# Reading an Acidic Face: A Nanobody on an Acyl Carrier Protein

Our target is the acyl carrier protein from Myxococcia, and the sequence shown may be one domain of it.

Target sequence: MGSQGPDIDRTAFTEPISTERGTAMIARDELLNTFRRIASEVAEKEIPLPTETTPISDLGIDSLGMLEIVGSMEREFQIQIPDDQLVGISTVAQLVDLVQKRTDKVA

The binder is a nanobody, a single antibody domain that reaches its target mainly through three loops, CDR1, CDR2 and CDR3. Residues are numbered straight along each chain as shown, not by an antibody scheme.

Starting binder: DVQLQASGGGSVQAGGSLRLSCVASQNMEDFGTTGWYRQVPGSQRERVALIYRGRAIYAGSVEGRFTISRDNAKNSIYLQMNNLKPEDSAVYYCRAYDRTTYWGQGTQVTVSS

Folding the sequences together gives this model.
Amino acid sequence: MGSQGPDIDRTAFTEPISTERGTAMIARDELLNTFRRIASEVAEKEIPLPTETTPISDLGIDSLGMLEIVGSMEREFQIQIPDDQLVGISTVAQLVDLVQKRTDKVA
Amino acid sequence: DVQLQASGGGSVQAGGSLRLSCVASQNMEDFGTTGWYRQVPGSQRERVALIYRGRAIYAGSVEGRFTISRDNAKNSIYLQMNNLKPEDSAVYYCRAYDRTTYWGQGTQVTVSS
């Protein structure tokens, strides 16, 4: 029995596959980059992403533009955000937290 | 590829009315948000009216005078503009979002005093 077993190096690799893409949490960086892209389209100007506490209105985005961003993110991530959860959302962090929560689904 | 065709612009006297139409090449139900924008040359494009989850929402400058509506059977949105003012003169654009922003060709609205 002097041969090396080739199966020991491949079967130990199965653990990472147990995470399905549909159950994986979307990285916050991806959400922030998507927000910046959509907000730039809505504001029709480049939006830097330096702080999450910035009020969305300070980005030059009015209340109609806010709804346009929300709808675009809902479409992008295939989620629906209940209207009552949009009450009091005014900062980038609050919106991204809410989108992230809606994409966190437990099978 | 999504195509949007805006029409219905024209010239009217102040106090008059116009109805804009925008026809999409696919079902309007496929879009998350749709709406009308306008632009005066040299100025930033501004939002006029938006349909969000079936609700019509307006910029304050047009609320009470303009009505946005959607007809899914015709793949269309409309903007009924009443009591028009010279300040409403602009090129009007429709917009729709389905993973990418789609703009219609502009339609000119001119309101003479």
């Amino acid at each position: 029995m002097g041969s090396q077993g080739p199966d020991i190096d491949r079967t130990a690799f199965t653990e990472p596959i147990s995470t399905e893409r549909g159950t994986a949490m979307i990285a916050r960086d991806e959400l922030l980059n998507t927000f910046r892209r959509i907000a730039s389209e809505v504001a029709e100007k480049e939006i830097p992403l330096p702080t999450e506490t910035t009020p969305i209105s300070d980005l030059g985005i009015d209340s109609l533009g806010m709804l346009e961003i929300v709808g675009s993110m809902e479409r992008e991530f295939q989620i629906q955000i209940p209207d009552d959860q949009l009450v009091g959302i005014s900062t980038v962090a609050q919106l991204v937290d809410l989108v992230q929560k809606r994409t966190d689904k437990v099978a | 590829d999504v195509q949007l065709q805006a029409s219905g612009g024209g010239s009217v006297q102040a106090g008059g009315s116009l109805r804009l139409s925008c026809v999409a090449s696919q079902n309007m139900e496929d879009f998350g948000t749709t709406g009308w924008y306008r632009q005066v040359p040299g100025s930033q494009r501004e939002r006029v009216a938006l349909i969000y989850r079936g609700r019509a929402i307006y910029a304050g400058s047009v609320e009470g005078r303009f009505t946005i509506s959607r007809d899914n059977a015709k793949n269309s949105i409309y903007l009924q503009m009443n009591n028009l003012k010279p300040e409403d003169s602009a090129v009007y654009y429709c917009r729709a979002y389905d993973r990418t922003t789609y703009w219609g060709q502009g339609t000119q609205v001119t309101v003479s005093s």

## The site

Look first at the target's surface. It is rich in acid: Glu41, Glu44, Asp62, Glu68, Glu74, Glu76 and Asp83 all lie at the interface. Among them sits a small greasy patch, Leu64 and Leu67, and to one side a basic residue, Arg75.

The starting binder mirrors this. Its Arg47 pairs with target Asp62 and Glu68, Arg53 with Glu74 and Asp83, Arg55 with Asp83, and Arg95 with Glu68. Binder Leu50 and Ile57 cover the leucines, while Asp98 faces Arg75.

Everything here is computed, not measured: a structure prediction model builds each complex, and its score for the interface is what ranks one variant against another. Each variant is compared with the reference, the best design so far, and replaces it only by scoring better.

## Where CDR2 meets CDR3

The first variant is Tyr52→Lys/Arg99→Val. In the reference, Tyr52 in CDR2 lies against target Leu67, and Arg99 in CDR3 only grazes Arg37 and Glu76. Predicted affinity falls sharply. The model offers no trustworthy placement for either new residue, so the contacts don't explain the drop. One possibility is that lysine gives up the aromatic cover over Leu67, but the two substitutions can't be separated.

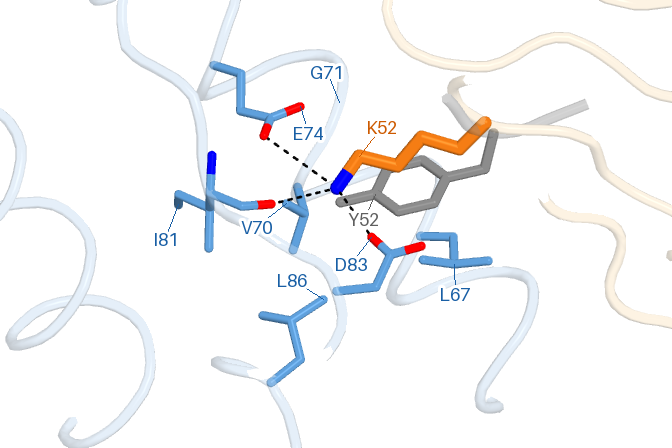
Tyr52→Lys near target Leu67, Val70 and Glu74, with the old side chain in gray, the new one in orange and the target's residues in blue. These views use one predicted model apiece and draw its polar contacts as dashes; some don't hold up in repeat predictions, and the text doesn't count them.

Next comes Leu50→Gln/Tyr97→Trp. Leu50 in CDR2 covers target Leu64, and Tyr97 in CDR3 rests on Ser72. This variant ranks worse than the reference. Again neither new side chain is placed reliably. Polar glutamine is probably a poorer partner for Leu64, though tryptophan may share the blame.

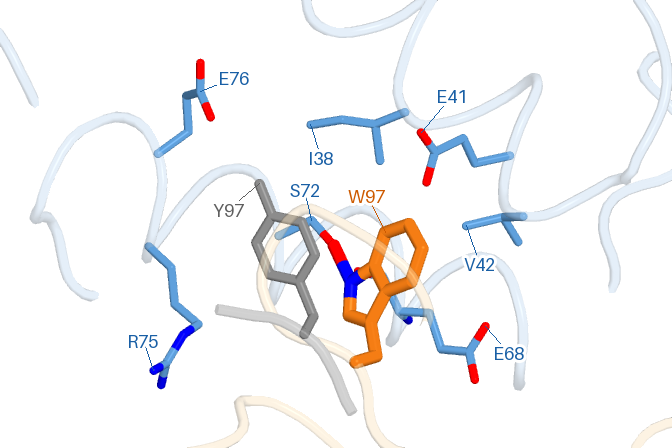
Tyr97→Trp beside target Glu68, Ser72 and Arg75.

## CDR3 over Glu68 and Ser72

Now Tyr97→Gly on its own, which removes the side chain resting on target Ser72. The variant scores below the reference. Glycine's position is uncertain, but it has no side chain to offer, and the lost contact surface is a likely reason.

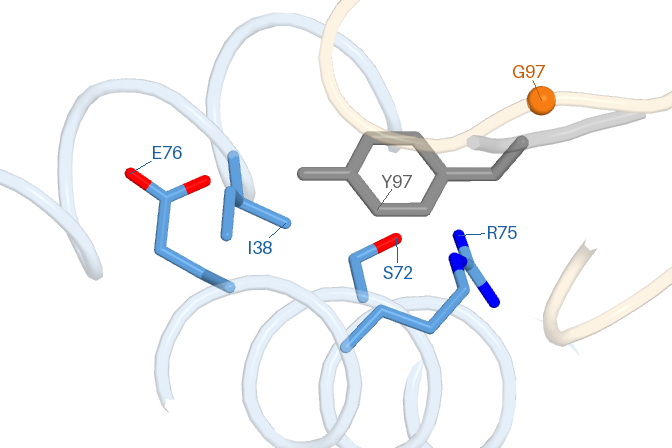
Tyr97→Gly beside target Ser72, Arg75 and Glu76.

Two positions back, Arg95→Leu replaces the arginine that forms a salt bridge with target Glu68. The result is a large predicted loss. The model can't settle leucine's contacts, but leucine has no charge with which to answer Glu68, and that probably matters.

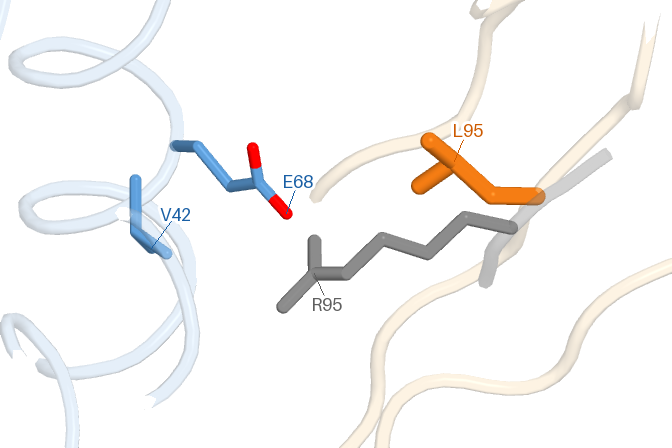
Arg95→Leu facing target Val42 and Glu68.

The variant Arg53→Ile/Tyr97→His spans two loops. Arg53, in CDR2, bridges to target Glu74 and Asp83 and its side chain hydrogen-bonds to the backbone of Ile81; Tyr97 still rests on Ser72. This pair is predicted to weaken binding severely. Neither replacement has a dependable pose. Isoleucine can't replace arginine's charge, which may explain much of the loss, but histidine's share is unknown.

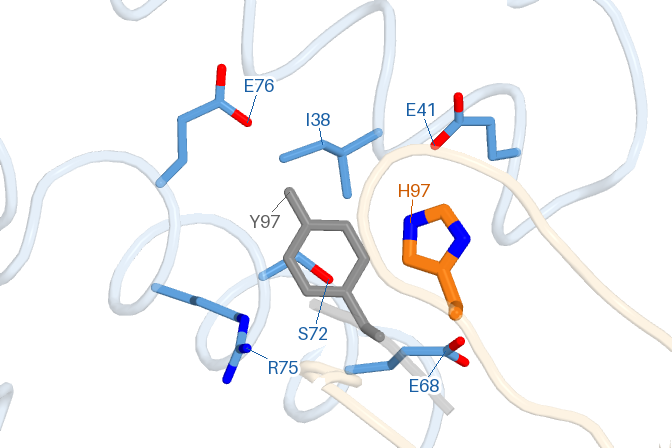
Tyr97→His near target Glu68, Ser72 and Arg75.

With Tyr97→Thr, the same tyrosine gives way to a smaller, polar residue. Predicted affinity holds level, and the reference stays. Threonine makes only glancing contact with target Glu68 and Ser72. Perhaps a modest side chain serves here about as well as the tyrosine ring.

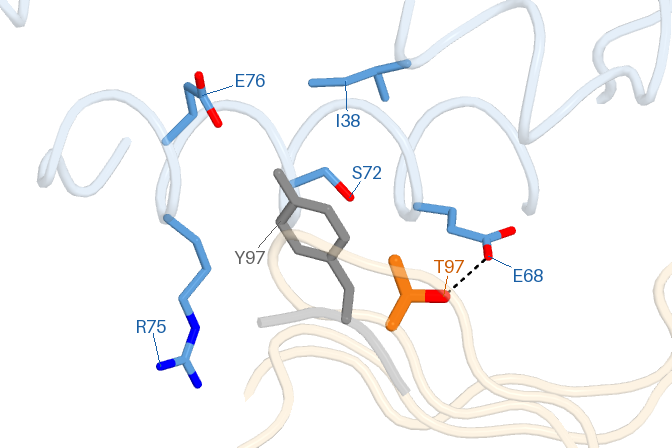
Tyr97→Thr near target Glu68, Ser72 and Arg75.

Then Tyr97→Leu, which trades the ring on Ser72 for a compact, greasy side chain. Here predicted affinity rises, and this variant becomes the new reference. Leu97 settles against target Glu68, and neighbouring Asp98 gains a backbone hydrogen bond to Ser72 and contact with Arg75. The likely benefit is a nonpolar side chain small enough to fit closely.

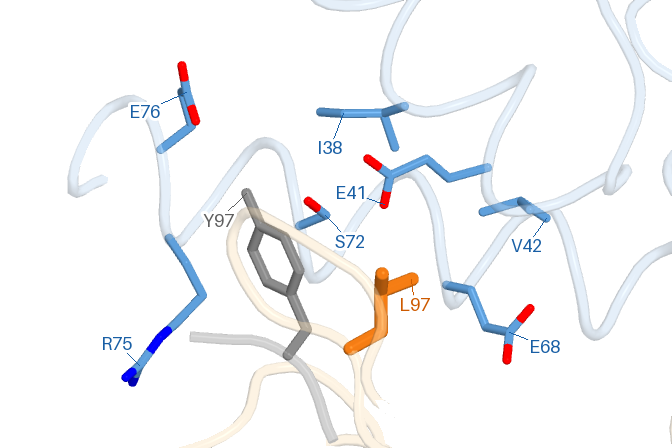
Tyr97→Leu near target Glu68, Ser72 and Arg75.

In this new reference, Arg95 keeps its salt bridge with target Glu68, and its side chain also hydrogen-bonds to the backbone of Glu41. Arg95→Asp reverses the charge. The variant ranks far worse. No firm pose emerges for the aspartate, but an acid facing Glu68 should be repelled.

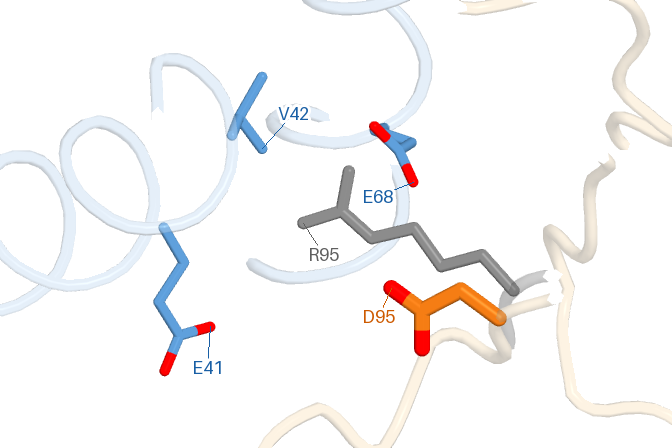
Arg95→Asp facing target Glu41, Val42 and Glu68.

## CDR2 and CDR3 along the acidic helices

Arg53→Val tests the CDR2 arginine alone, with its bridges to target Glu74 and Asp83 and its bond to the backbone of Ile81. A large predicted loss follows. Valine's placement is unclear, but it is shorter and uncharged, so it can't restore those bridges.

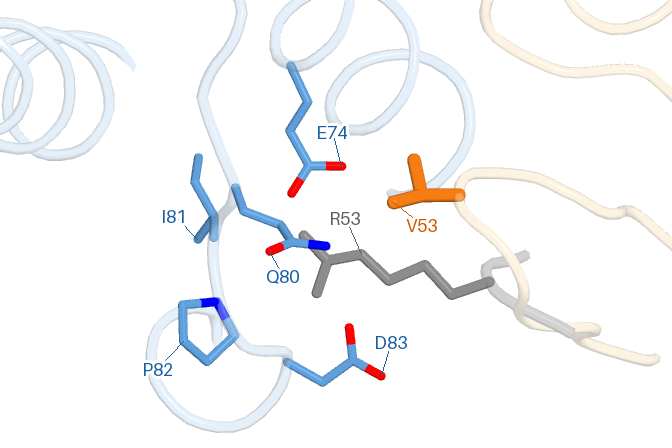
Arg53→Val near target Glu74, Ile81 and Asp83.

Leu50→Asn changes the residue that lies against target Leu64 and Glu68. The variant scores far below the reference. The model gives asparagine no clear position. Swapping a greasy side chain for a polar one beside Leu64 is a plausible cause.

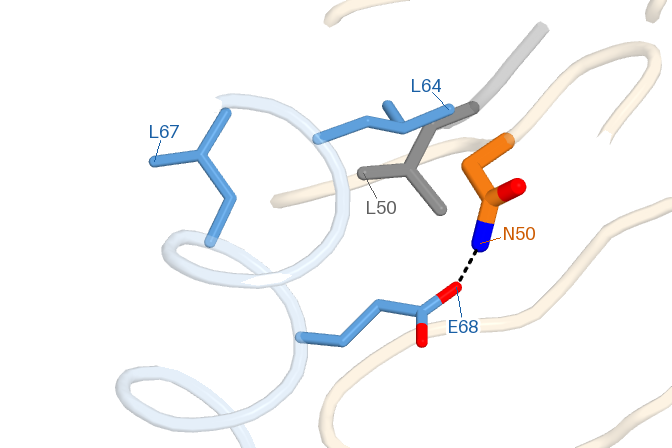
Leu50→Asn near target Leu64, Leu67 and Glu68.

Arg95→Tyr/Leu97→His alters two CDR3 neighbours at once: the arginine that engages target Glu41 and Glu68, and the leucine resting on Glu68. The pair ranks worse. Tyr95 still hydrogen-bonds to Glu68 and lies against it, while His97 hydrogen-bonds to Ser72. Since hydrogen bonds are present, the missing positive charge at 95 is a reasonable suspect, but the losses can't be divided between the two.

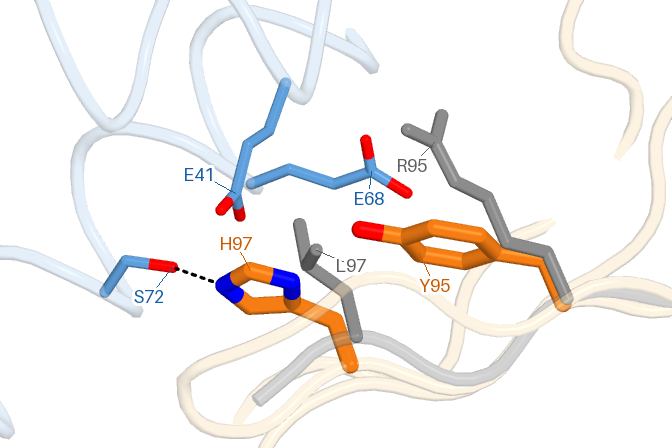
Arg95→Tyr/Leu97→His near target Glu41, Glu68 and Ser72, with the old binder laid onto the new pose.

Arg55→Leu removes a CDR2 arginine whose salt bridge reaches target Asp83. The score is essentially unchanged, so the reference stays. Leu55 finds no lasting contact with the target, while Arg99 now lies against Glu76. The Arg55 bridge may simply contribute little, with Arg53 also pairing with Asp83.

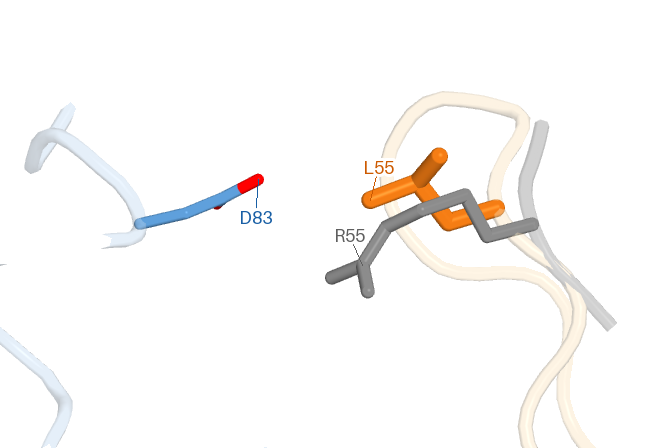
Arg55→Leu near target Asp83.

## CDR1 beside Gly71 and Arg75

In CDR1, Gly32→Ala adds a single methyl group where glycine only brushes target Arg75. The variant is predicted to strengthen binding and becomes the reference. Ala32 now rests on Gly71 and Arg75. Nearby, the backbone of Phe31 gains a hydrogen bond to Arg75 and Tyr52 reaches Gly71, though Asp98 no longer lies against Arg75. A small nonpolar group probably fills space that glycine leaves open.

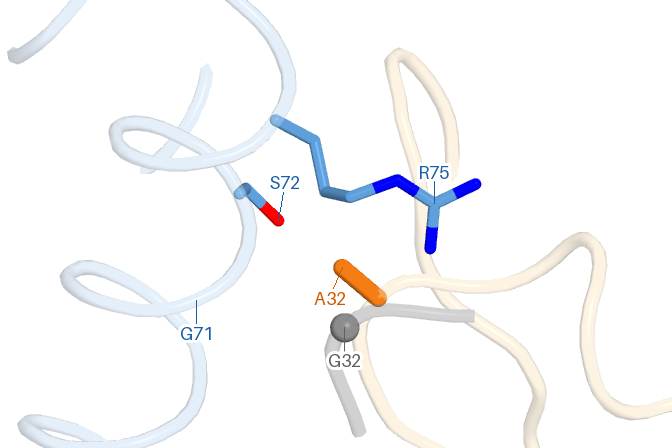
Gly32→Ala beside target Gly71, Ser72 and Arg75.

## CDR3 and CDR2 around the helices

Arg95→Trp puts a large aromatic where arginine holds target Glu68 and the backbone of Glu41. Predicted affinity drops steeply. Trp95 does hydrogen-bond to Glu68 and lie against it, and Leu97 now touches Ser72, but Leu50 loses Glu68 and Trp103 loses Glu44. Contact with Glu68 alone seems not to make up for the lost charge.

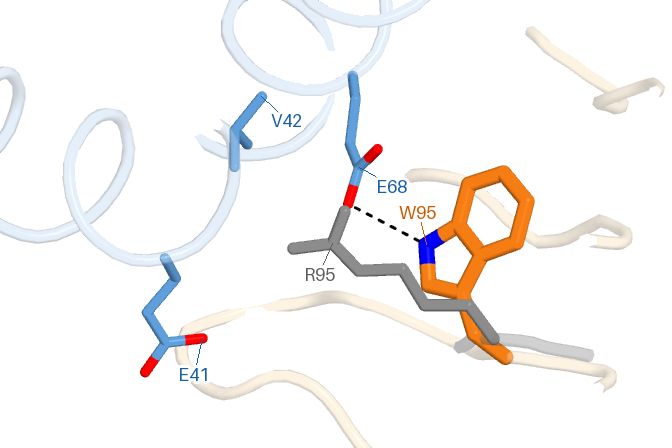
Arg95→Trp facing target Glu41, Val42 and Glu68.

Tyr52→Phe/Asp98→Ser comes next. Tyr52 covers target Leu67 and Gly71 and hydrogen-bonds to Glu74; the backbone of Asp98 bonds to Ser72. The variant scores below the reference. Phe52 still covers Leu67 and reaches Val70, but it lacks the hydroxyl needed for the bond to Glu74, while Ser98 only skims Ser72. Either lost hydrogen bond could contribute.

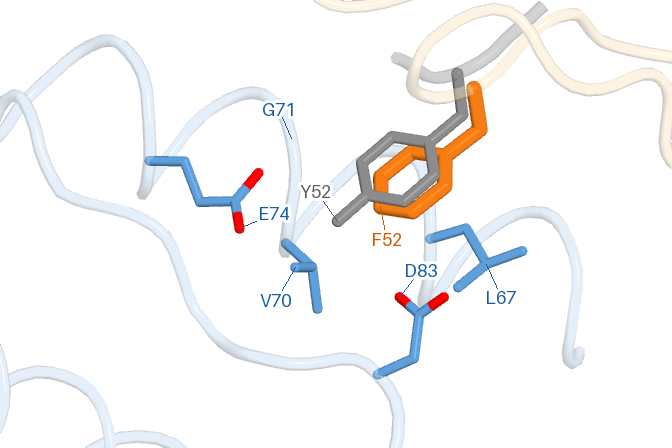
Tyr52→Phe near target Leu67, Val70 and Glu74.

In Ile57→Phe/Arg99→Ile, the CDR2 isoleucine lies over target Leu64 and Leu67. Arg99 bridges to Glu76 and bonds through its backbone to Arg37, yet its positive charge sits close to that same Arg37. The pair brings a predicted gain and becomes the reference. Phe57 keeps Leu67 but not Leu64, Ile99 rests on Glu76, and Leu50 now reaches Leu67, while Ala32 gives up Arg75. Relief from the like charges near Arg37 may help, though Phe57 could be the source instead.

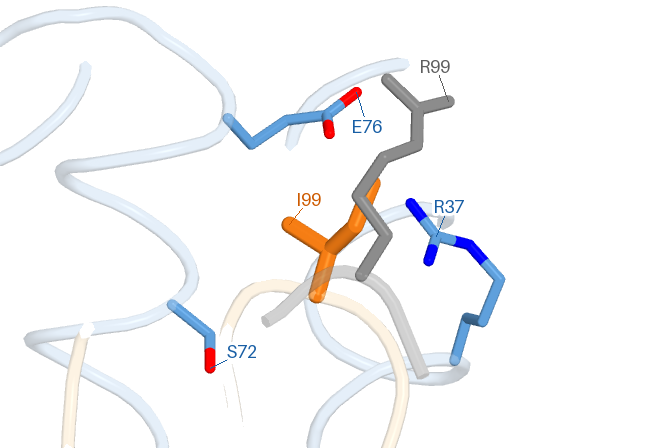
Arg99→Ile near target Arg37, Ser72 and Glu76.

Asp30→Glu/Arg53→Glu joins CDR1 to CDR2. The backbone of Asp30 bonds to target Arg75; Arg53 bridges to Glu74 and Asp83, lies against Gln80 and bonds to the backbone of Ile81. This variant ranks below the reference. Glu30 keeps its backbone bond, whereas Glu53 now sits near two acids of its own charge. That repulsion is the likelier cause, though the pair was not split.

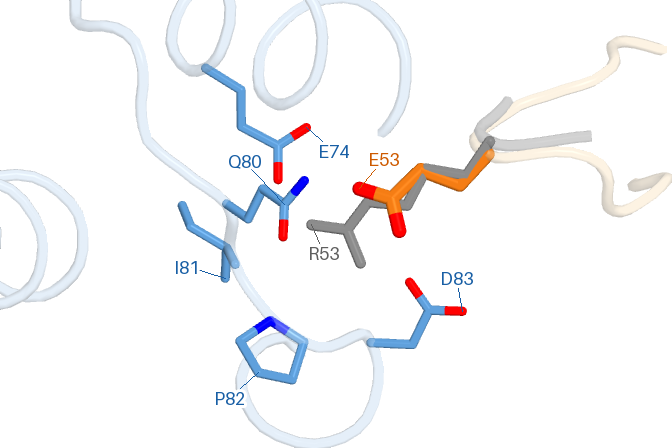
Arg53→Glu near target Glu74, Ile81 and Asp83.

Finally, Tyr58→Arg changes a CDR2 residue that only skims target Leu64. Predicted affinity stays about where it was, and the reference stands. Arg58 touches Leu64 just as lightly, so there is probably little at this position to win or lose.

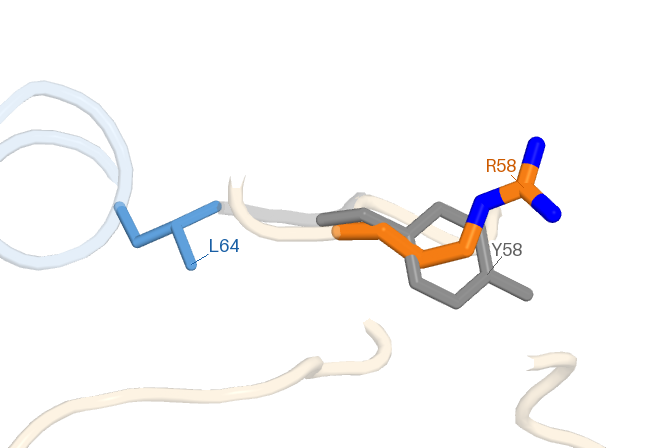
Tyr58→Arg near target Leu64.

The best design therefore carries Gly32→Ala, Ile57→Phe, Tyr97→Leu and Arg99→Ile. It scores far above the starting binder, and the model is moderately confident in its interface.

Final binder: DVQLQASGGGSVQAGGSLRLSCVASQNMEDFATTGWYRQVPGSQRERVALIYRGRAFYAGSVEGRFTISRDNAKNSIYLQMNNLKPEDSAVYYCRALDITTYWGQGTQVTVSS

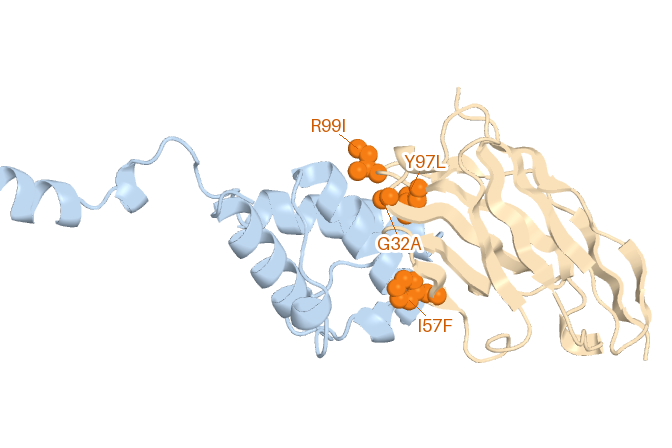
The whole final complex, target in pale blue and binder in pale orange, with the side chains that differ from the start as orange spheres.

## What this target wants from a binder

The predictions favor positive charge placed precisely against the target's acids. Arginine at 95, facing Glu68, is the clearest case: leucine, aspartate and tryptophan each bring a large predicted loss on their own. Arg53, between Glu74 and Asp83, looks similarly important; valine alone is costly, and isoleucine and glutamate fare poorly in pairs. Arg47 makes comparable modelled contacts but is untested. Not every arginine counts equally, since Arg55 can become leucine at no predicted cost.

Over Leu64 and Leu67, the predictions favor a greasy residue at 50 and disfavor polar asparagine. Tyrosine at 52 is worth keeping, though its two replacements were tried only alongside other changes. At 97, compact leucine does best, threonine matches tyrosine, and glycine falls short. At 32, alanine is favored over glycine.

Phenylalanine at 57 and isoleucine at 99 are favored as a pair, with their separate shares unknown. Above all, the predictions advise against placing acids beside Glu68, Glu74 or Asp83, and against giving up charge at 95 or 53 for grease or aromatic bulk. Whether any of these designs truly binds remains a question for experiment.